Designing a minibinder for an anti-sigma-factor antagonist

The binder covers a mostly helical surface on an anti-sigma-factor antagonist from Methanomicrobiales. Leucine, isoleucine, methionine and aromatic side chains lie there alongside serines and charged residues. The binder, 76 residues long, meets this surface with its second and third helices.

Target sequence: MALCTVREKGDCLIVTLPVSLDHVEAMALEKELREYVAREPKALLCDMSGSEYISSSGLRVFLAIGKKAKESHVHFGVFALTKFVDHIISMTGFTQIIAIYDTEEAAVRAVSRL

Starting binder sequence: DDLEKEIEEAYRELKEIKKSGKHGSPESVRRILRKIIRVFMKMLDSDEDDEEAKDLNDRLLILFDRFLKIVYKLFQ

Co-folded model of the target and the binder:
């Protein structure tokens, strides 16, 4: 079974991530997300509503996927963040690679205007 | 390696902020996090065939996770 669930909405692939990841799960998740990026959707969006924390392995996956998406001209974003995860991503300058949205609806609307 | 030393220095800086009893300035925490992120970006570009690079990556993930735990506590 895949680690994340995926669905389409508008021009976006929307994935819901596992609540927590160990090192092996993070490697498998990265491979799975790279395959979604390789489909070259207009956007790949991650639903973070179930994640109150981000581990080092999870952050590495986001960085790797964000870099790959930028290289492939795929918009990469996340939505429904907790305050902690939002703080980490916002404080790092990751917004150059990872777009941050409040809700799924806001993210899909923003992508439709690209 | 130089990347591991940079993370260890950042870890010591965060521990000093926590030990002092001050809320670290947002700018200081942000600077430290950006340093760590720069190290991770370099790690992502490293040669995947190099066994020393894989071992270094594993050690850096452990150190970085310790940083995230400290930052989480400061945020709470």
């Amino acid at each position: 079974m895949a680690l994340c669930t995926v669905r389409e909405k508008g021009d976006c692939l929307i994935v819901t991530l596992p609540v927590s990841l160990d090192h092996v799960e993070a490697m498998a998740l990265e491979k799975e997300l790279r395959e979604y990026v390789a489909r070259e959707p207009k956007a790949l969006l991650c639903d973070m509503s179930g994640s109150e924390y981000i581990s080092s392995s999870g952050l590495r996956v986001f960085l790797a996927i964000g870099k790959k998406a930028k290289e492939s001209h795929v918009h990469f974003g996340v939505f429904a963040l907790t305050k902690f995860v939002d703080h980490i991503i916002s404080m790092t300058g990751f917004t150059q690679i990872i777009a941050i949205y409040d809700t799924e609806e806001a993210a899909v609307r923003a992508v439709s205007r690209l | 390696d130089d990347l591991e030393k940079e993370i260890e220095e950042a870890y010591r800086e965060l521990k000093e902020i926590k030990k002092s009893g001050k809320h670290g300035s947002p700018e200081s925490v942000r600077r430290i996090l950006r340093k760590i992120i720069r190290v991770f970006m370099k790690m992502l570009d490293s040669d995947e065939d190099d066994e020393e690079a894989k071992d270094l990556n594993d050690r850096l993930l452990i150190l970085f996770d310790r940083f995230l735990k400290i930052v989480y506590k400061l945020f709470q």

Every structure and every effect on binding described here is computed, not measured. Each mutant is made from, and compared with, the parent, meaning the best design so far. Residues belong to the binder unless marked as the target's.

1. Leu68, in helix 3, rests against target Ser55, Ser56 and Ile88. What does p.Leu68Lys do? Prediction: The mutant ranks lower, and the parent stays. No reliable binding arrangement emerges, probably because lysine brings a charge to a spot where a nonpolar side chain was sheltered from water.

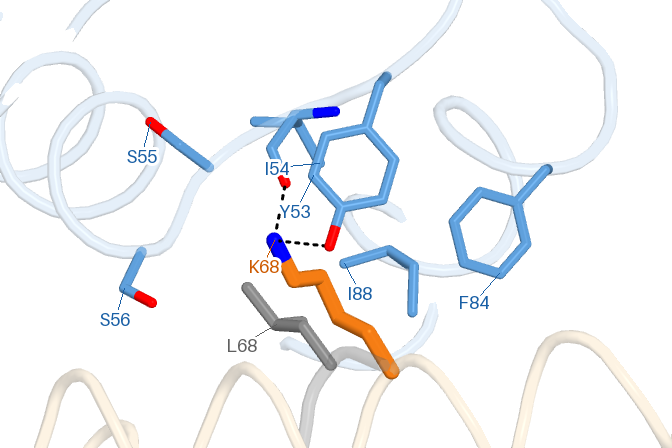
The p.Leu68Lys change, with the old side chain in gray, the new one in orange and target residues, including Ser55, Ser56 and Ile88, in blue. In every panel, a dashed line is a polar contact in that particular model; a bond that most other predictions lack is treated as absent in the text.

2. One turn along, Tyr72 lies against target Tyr53 and Phe84. How does p.Tyr72His fare? Prediction: The change is expected to be neutral and is not kept. Histidine touches the same two aromatic residues, suggesting that a smaller ring can do much the same job.

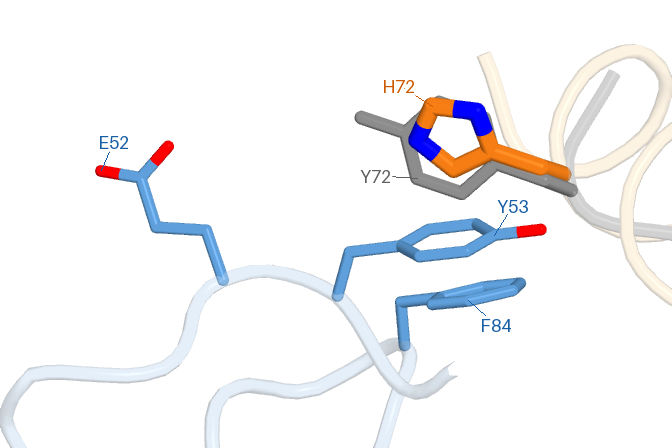
The p.Tyr72His change beside target Glu52, Tyr53 and Phe84.

3. Met41, in helix 2, contacts target Leu63 and Lys67. What follows from p.Met41Ile? Prediction: The mutant ranks about level with the parent, which stays. Ile41 meets target Thr92 instead, and some contacts elsewhere disappear, including that of Ile37 with target Leu63. The position seems to accept either hydrophobic shape.

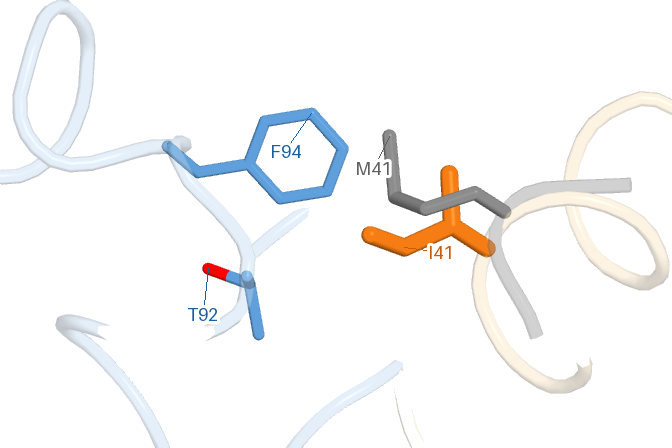
The p.Met41Ile change with target Thr92 and Phe94.

4. Phe64, in helix 3, sits on target Ser56 and Leu59. What is the effect of adding a hydroxyl through p.Phe64Tyr? Prediction: The mutant is inferior by the score and is dropped. It cannot be placed on the target with confidence. The hydroxyl may lack room, or a hydrogen-bond partner to repay the cost of leaving water.

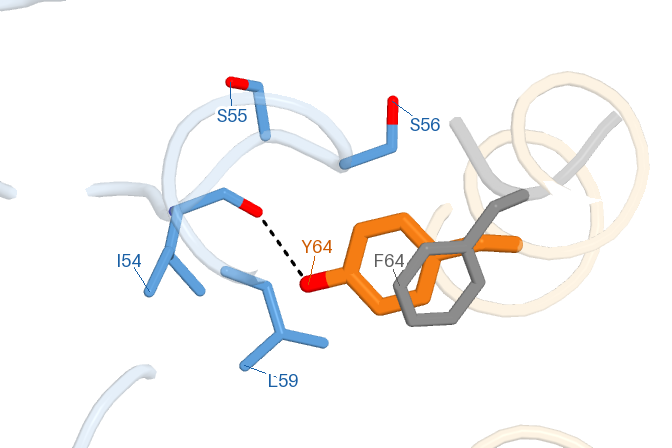
The p.Phe64Tyr change near target Ile54, Ser55, Ser56 and Leu59.

5. Asp45 in helix 2 forms a salt bridge with target Lys67. In helix 3, Ala53 has no steady target contact, while Val71 touches target Phe84 and Ile88. How does p.Asp45Glu/p.Ala53Met/p.Val71Gly compare? Prediction: It ranks higher and becomes the parent. Glu45 only grazes target Lys67, which now pairs with Asp47. Met53 makes no lasting contact, and Gly71 just brushes target Ile88 and Met91. These contacts do not readily explain the gain, and no single change can be credited.

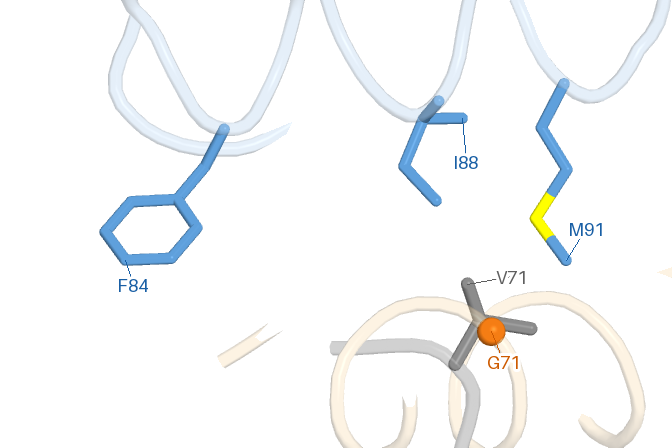
The p.Val71Gly change with target Phe84, Ile88 and Met91.

6. Asp47, in a loop, now holds the salt bridge to target Lys67. What happens with p.Asp47Val? Prediction: The change is predicted to be deleterious and is discarded. Val47 has no steady partner, and the binder shifts, with Phe40 moving from target Arg60 to target Ser56 and Leu59. The lost bridge may matter in this parent, or the branched, nonpolar valine may simply suit the loop poorly.

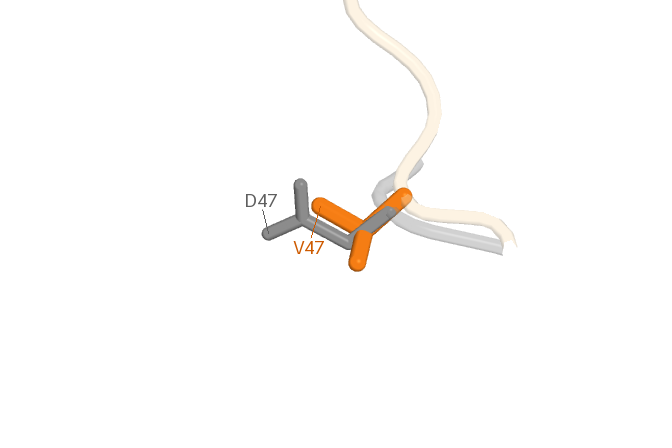
The p.Asp47Val change, with no target residue near enough to draw.

7. In helix 2, Val29 grazes target Met91, while Arg34 hydrogen-bonds to that residue's backbone and leans on target Thr92. Phe64 contacts target Ser56, Leu59 and Thr92. Where does p.Val29Ile/p.Arg34Tyr/p.Phe64Tyr rank? Prediction: It ranks far lower, so the parent stands. No dependable complex is found. Tyr64 is a likely contributor, given its effect alone, though the other changes may add to the loss.

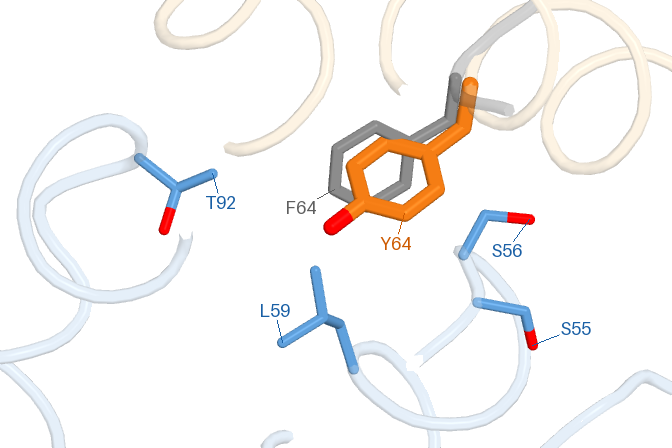
The p.Phe64Tyr change among target Ser55, Ser56, Leu59 and Thr92.

8. Glu45 brushes target Lys67, and Leu68 contacts target Ser55, Ser56 and Leu59. Tyr72 lies against target Tyr53, Phe84 and Ile88 and hydrogen-bonds to the backbone of target Ile54. What comes of p.Glu45Phe/p.Leu68His/p.Tyr72Phe? Prediction: The mutant is far inferior by the score and is set aside. Its placement on the target is uncertain. A polar residue at position 68 may again be at fault, although Phe72 also lacks tyrosine's hydrogen-bonding hydroxyl.

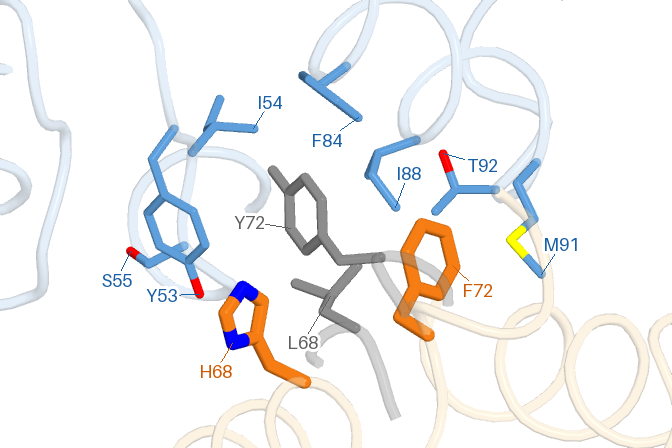
The p.Leu68His/p.Tyr72Phe changes with target residues including Tyr53, Ile54, Ser55, Phe84 and Ile88.

9. Phe40, in helix 2, rests on target Arg60 and Leu63. What does p.Phe40Gln bring? Prediction: The change is predicted to be beneficial and is carried forward. Gln40 touches the same residues only lightly, and Asp47 loses its salt bridge to target Lys67, so that bridge appears dispensable. A flexible polar side chain may sit more easily than a bulky ring beside the charged arginine.

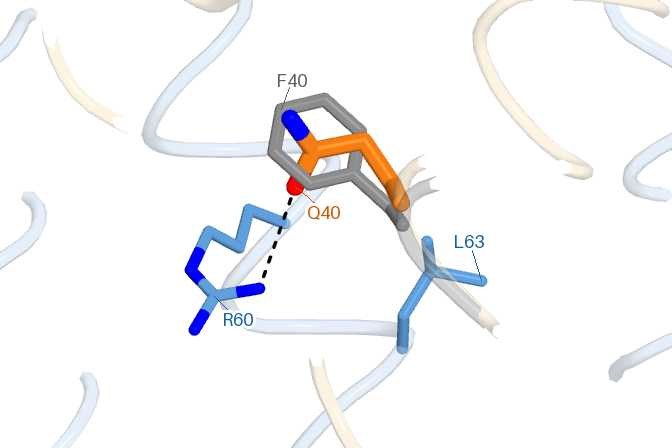
The p.Phe40Gln change beside target Arg60 and Leu63.

10. Lys18 lies in helix 1 and has no steady contact with the target. How does p.Lys18Val fare? Prediction: Superior by the score, this mutant becomes the parent. Val18 makes no steady contact either. Elsewhere, Gln40 settles against target Arg60 and Leu68 against target Tyr53, while Arg34 and Leu61 lose hydrogen bonds to the target. The effect is presumably indirect, and the contacts leave its cause unclear.

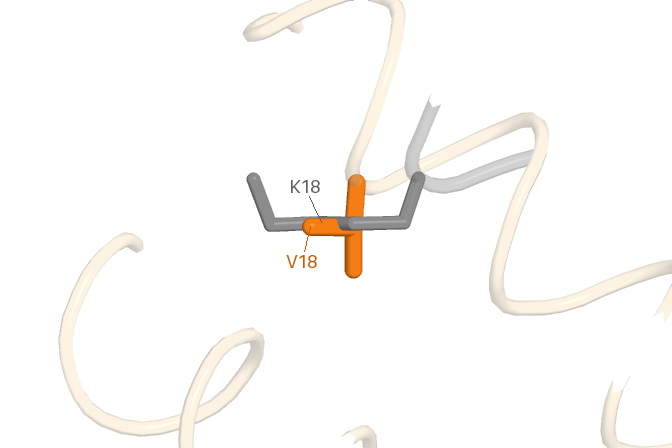
The p.Lys18Val change, with no target residue within drawing range.

11. Leu33 in helix 2 contacts target Met91 and Thr92, Asp47 now has no steady partner, and Gly71 scarcely reaches target Phe84. What is the result of p.Leu33Ala/p.Asp47Gly/p.Gly71Ile? Prediction: The mutant ranks higher, and all three changes are kept. Ala33 retains leucine's partners, Gly47 stays clear of the target, and Ile71 rests on target Phe84. Arg34 gains a hydrogen bond to the backbone of target Ser90, while Phe64 loosens from target Ser56 and Leu59. Isoleucine may usefully fill space beside the target's ring, but its contribution is not isolated.

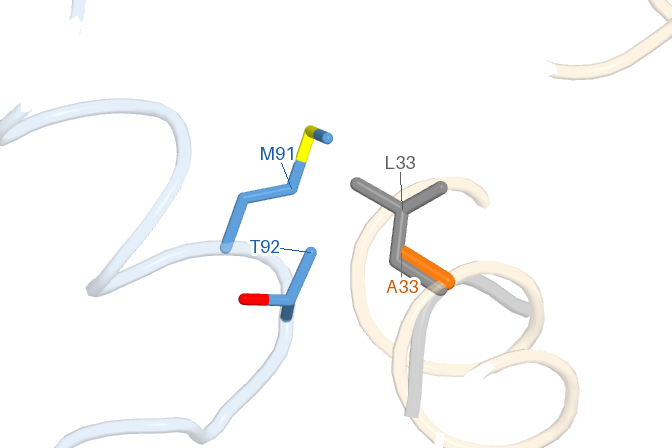
The p.Leu33Ala change next to target Met91 and Thr92.

12. In helix 2, Ile37 touches target Leu63, Thr92 and Phe94, and Leu44 touches target Leu63, Ala64 and Lys67. Leu61 in helix 3 lies on target Ser56 and Arg60. How does p.Ile37Leu/p.Leu44Val/p.Leu61His compare? Prediction: The combination is predicted to be strongly deleterious and is not kept. Leu37 trades target Thr92 for target Gly93 and Ile97. Val44 loses target Ala64 but makes a backbone hydrogen bond to target Lys67. His61 hydrogen-bonds to target Ser56 as Asp65 stops doing so. The new bonds may not make up for the altered fit of the nonpolar side chains.

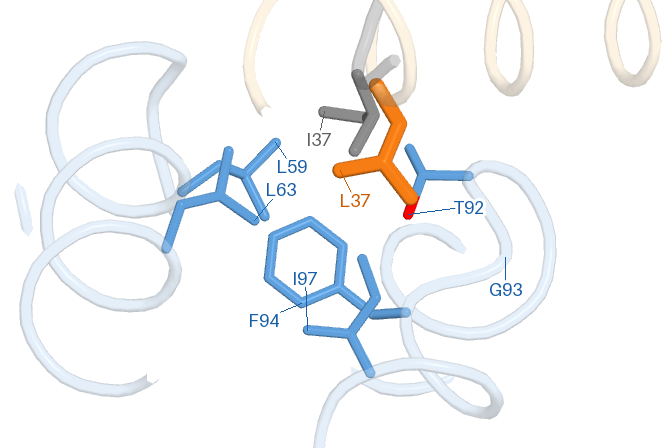
The p.Ile37Leu change with target residues including Leu63, Thr92, Phe94 and Ile97.

13. Leu44 again starts against target Leu63, Ala64 and Lys67, Leu61 against target Ser56 and Arg60, and Ile71 against target Phe84. What does p.Leu44Val/p.Leu61His/p.Ile71Gly do? Prediction: It ranks far lower, leaving the parent in place. Val44 keeps leucine's partners and adds target Arg60, which His61 leaves while hydrogen-bonding to target Ser56. Gly71 only skims target His87 and Met91. Val44 and His61 are shared with the previous mutant and so are suspects, though removing Ile71 may also cost something.

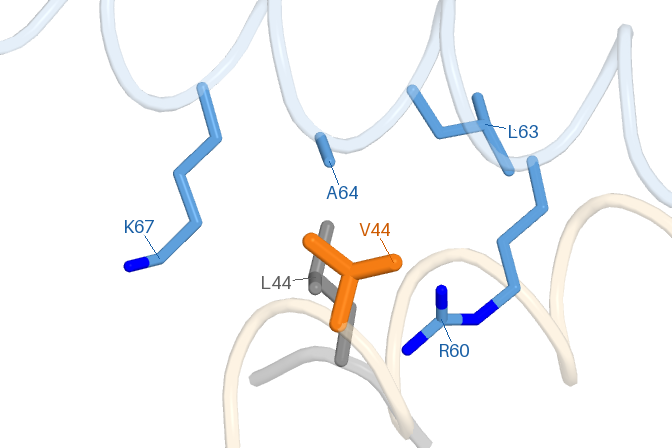
The p.Leu44Val change among target Arg60, Leu63, Ala64 and Lys67.

14. Phe75, near the end of helix 3, contacts target Lys83, Phe84 and His87. Ile71 shares target Phe84, and Leu61 covers target Ser56 and Arg60. Where does p.Leu61His/p.Ile71Gly/p.Phe75Ala stand? Prediction: By the score it is far inferior, and it is dropped. His61 keeps leucine's partners and hydrogen-bonds to target Ser56, but Gly71 and Ala75 merely graze target His87. Stripping side chains away from target Phe84 plausibly adds to any cost of His61.

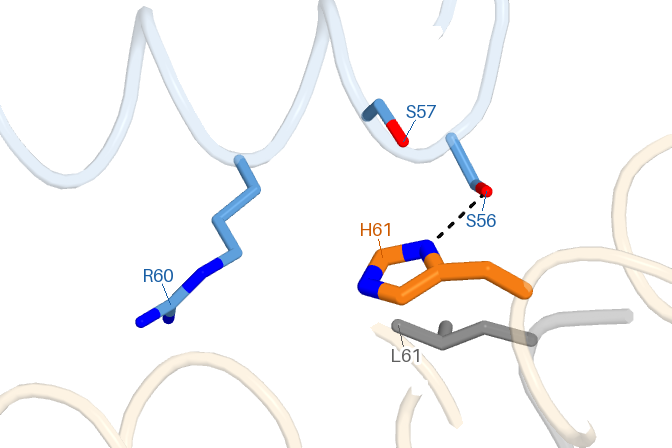
The p.Leu61His change beside target Ser56, Ser57 and Arg60.

15. Gln40 leans on target Arg60, Leu61 on target Ser56 and Arg60, and Phe75 on target Lys83, Phe84 and His87. What follows from p.Gln40Met/p.Leu61His/p.Phe75His? Prediction: The parent stays, as this mutant ranks far lower. Met40 moves to target Ser56 and Leu63, both histidines keep the former partners, and His61 again hydrogen-bonds to target Ser56. Every mutant carrying His61 fares badly, suggesting that the site prefers nonpolar leucine to an added hydrogen bond, although the change is never made alone in these mutants.

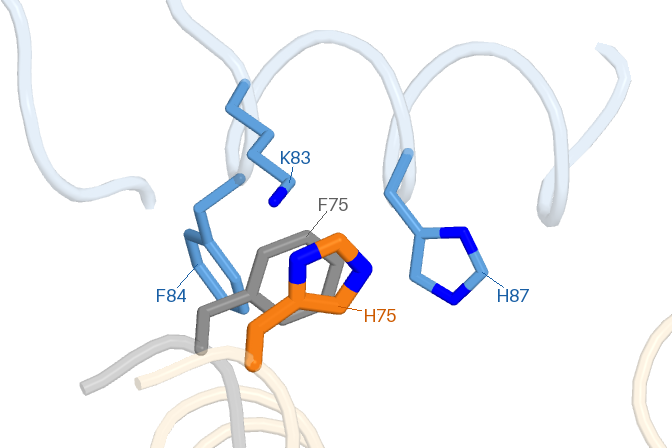
The p.Phe75His change with target Lys83, Phe84 and His87.

16. Arg34 hydrogen-bonds to the backbone of target Ser90 and lies along target Thr92 and Gly93. Phe64 lightly touches target Ser56, Leu59, Met91 and Thr92, and Tyr72 meets target Tyr53 and Phe84. How does p.Arg34Ile/p.Phe64Met/p.Tyr72Lys fare? Prediction: These changes are predicted to be strongly deleterious together and are discarded. Ile34 loses the hydrogen bond and hardly reaches target Thr92. Met64 rests on target Ser56 and Leu59, while Lys72 keeps only target Phe84, which Ile71 no longer contacts. Losing arginine's reach and tyrosine's ring could both matter.

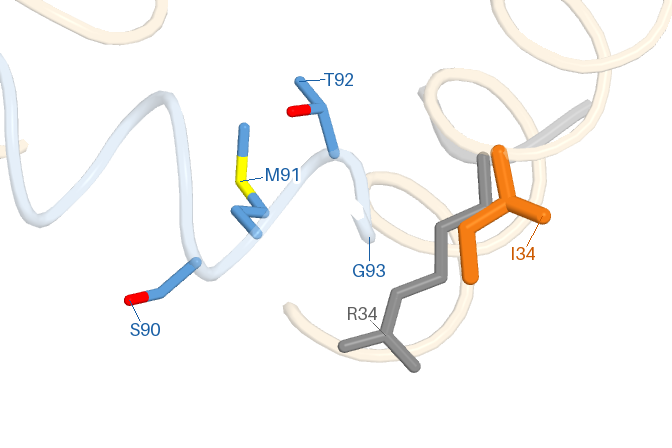
The p.Arg34Ile change near target Ser90, Met91, Thr92 and Gly93.

17. In helix 3, Asn57 has no steady target contact, Leu68 touches target Ser55 and Ile88, and Phe75 touches target Lys83, Phe84 and His87. What comes of p.Asn57Thr/p.Leu68Arg/p.Phe75Leu? Prediction: The mutant ranks far lower and is not kept. It finds no convincing position on the target. Arginine at position 68 probably meets the same difficulty as lysine, though the other changes cannot be cleared.

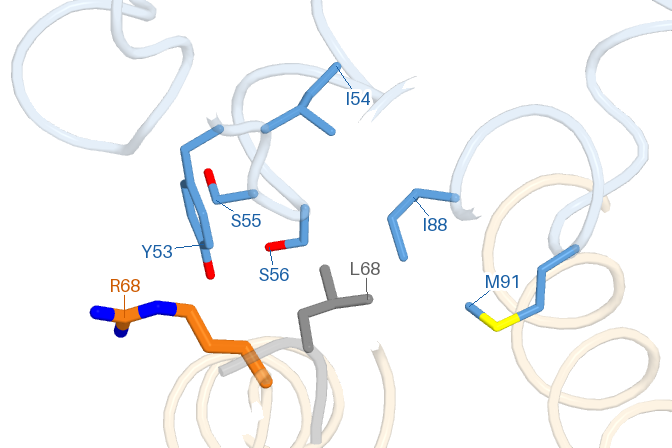
The p.Leu68Arg change with target residues including Tyr53, Ser55, Ile88 and Met91.

The best design overall is mutant 11, which ranks far higher than the start in predicted binding. Relative to the start, it carries p.Lys18Val/p.Leu33Ala/p.Phe40Gln/p.Asp45Glu/p.Asp47Gly/p.Ala53Met/p.Val71Ile.

Final binder sequence: DDLEKEIEEAYRELKEIVKSGKHGSPESVRRIARKIIRVQMKMLESGEDDEEMKDLNDRLLILFDRFLKIIYKLFQ

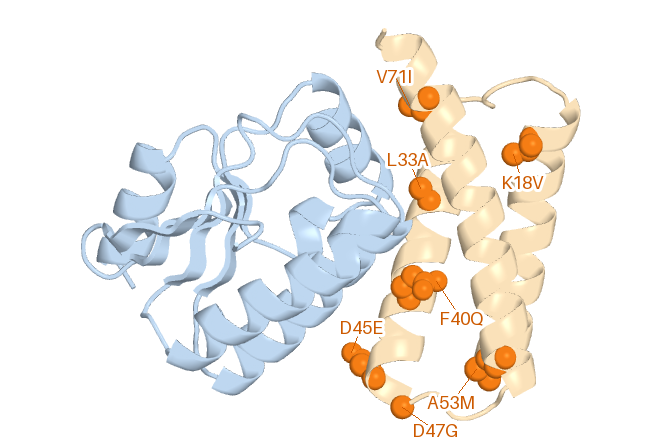
The final complex, with the target in pale blue, the binder in pale orange and side chains that differ from the start as orange spheres.

For this target, the predictions favor a largely nonpolar face spread across two helices. On helix 2, Ile37, Met41 and Leu44 gather around target Leu63, and alanine suffices at position 33 against target Met91 and Thr92. On helix 3, Leu61 lies on target Ser56 and Arg60, Leu68 meets target Ser55 and Ile88, and Ile71, Tyr72 and Phe75 surround target Phe84. A ring seems to suit position 72, where histidine serves about as well as tyrosine in the starting design.

Polar side chains have particular places in the modelled interface. Glutamine is preferred to phenylalanine at position 40 beside target Arg60, Arg34 reaches the backbone of target Ser90, and Asp65 hydrogen-bonds to target Ser56. A salt bridge to target Lys67 appears optional.

The predictions argue most directly against lysine at position 68, tyrosine at 64 and valine at 47. With less certainty, because the changes come in groups, they also disfavor histidine or arginine at 68, histidine at 61, and trimming positions 71 and 75 together.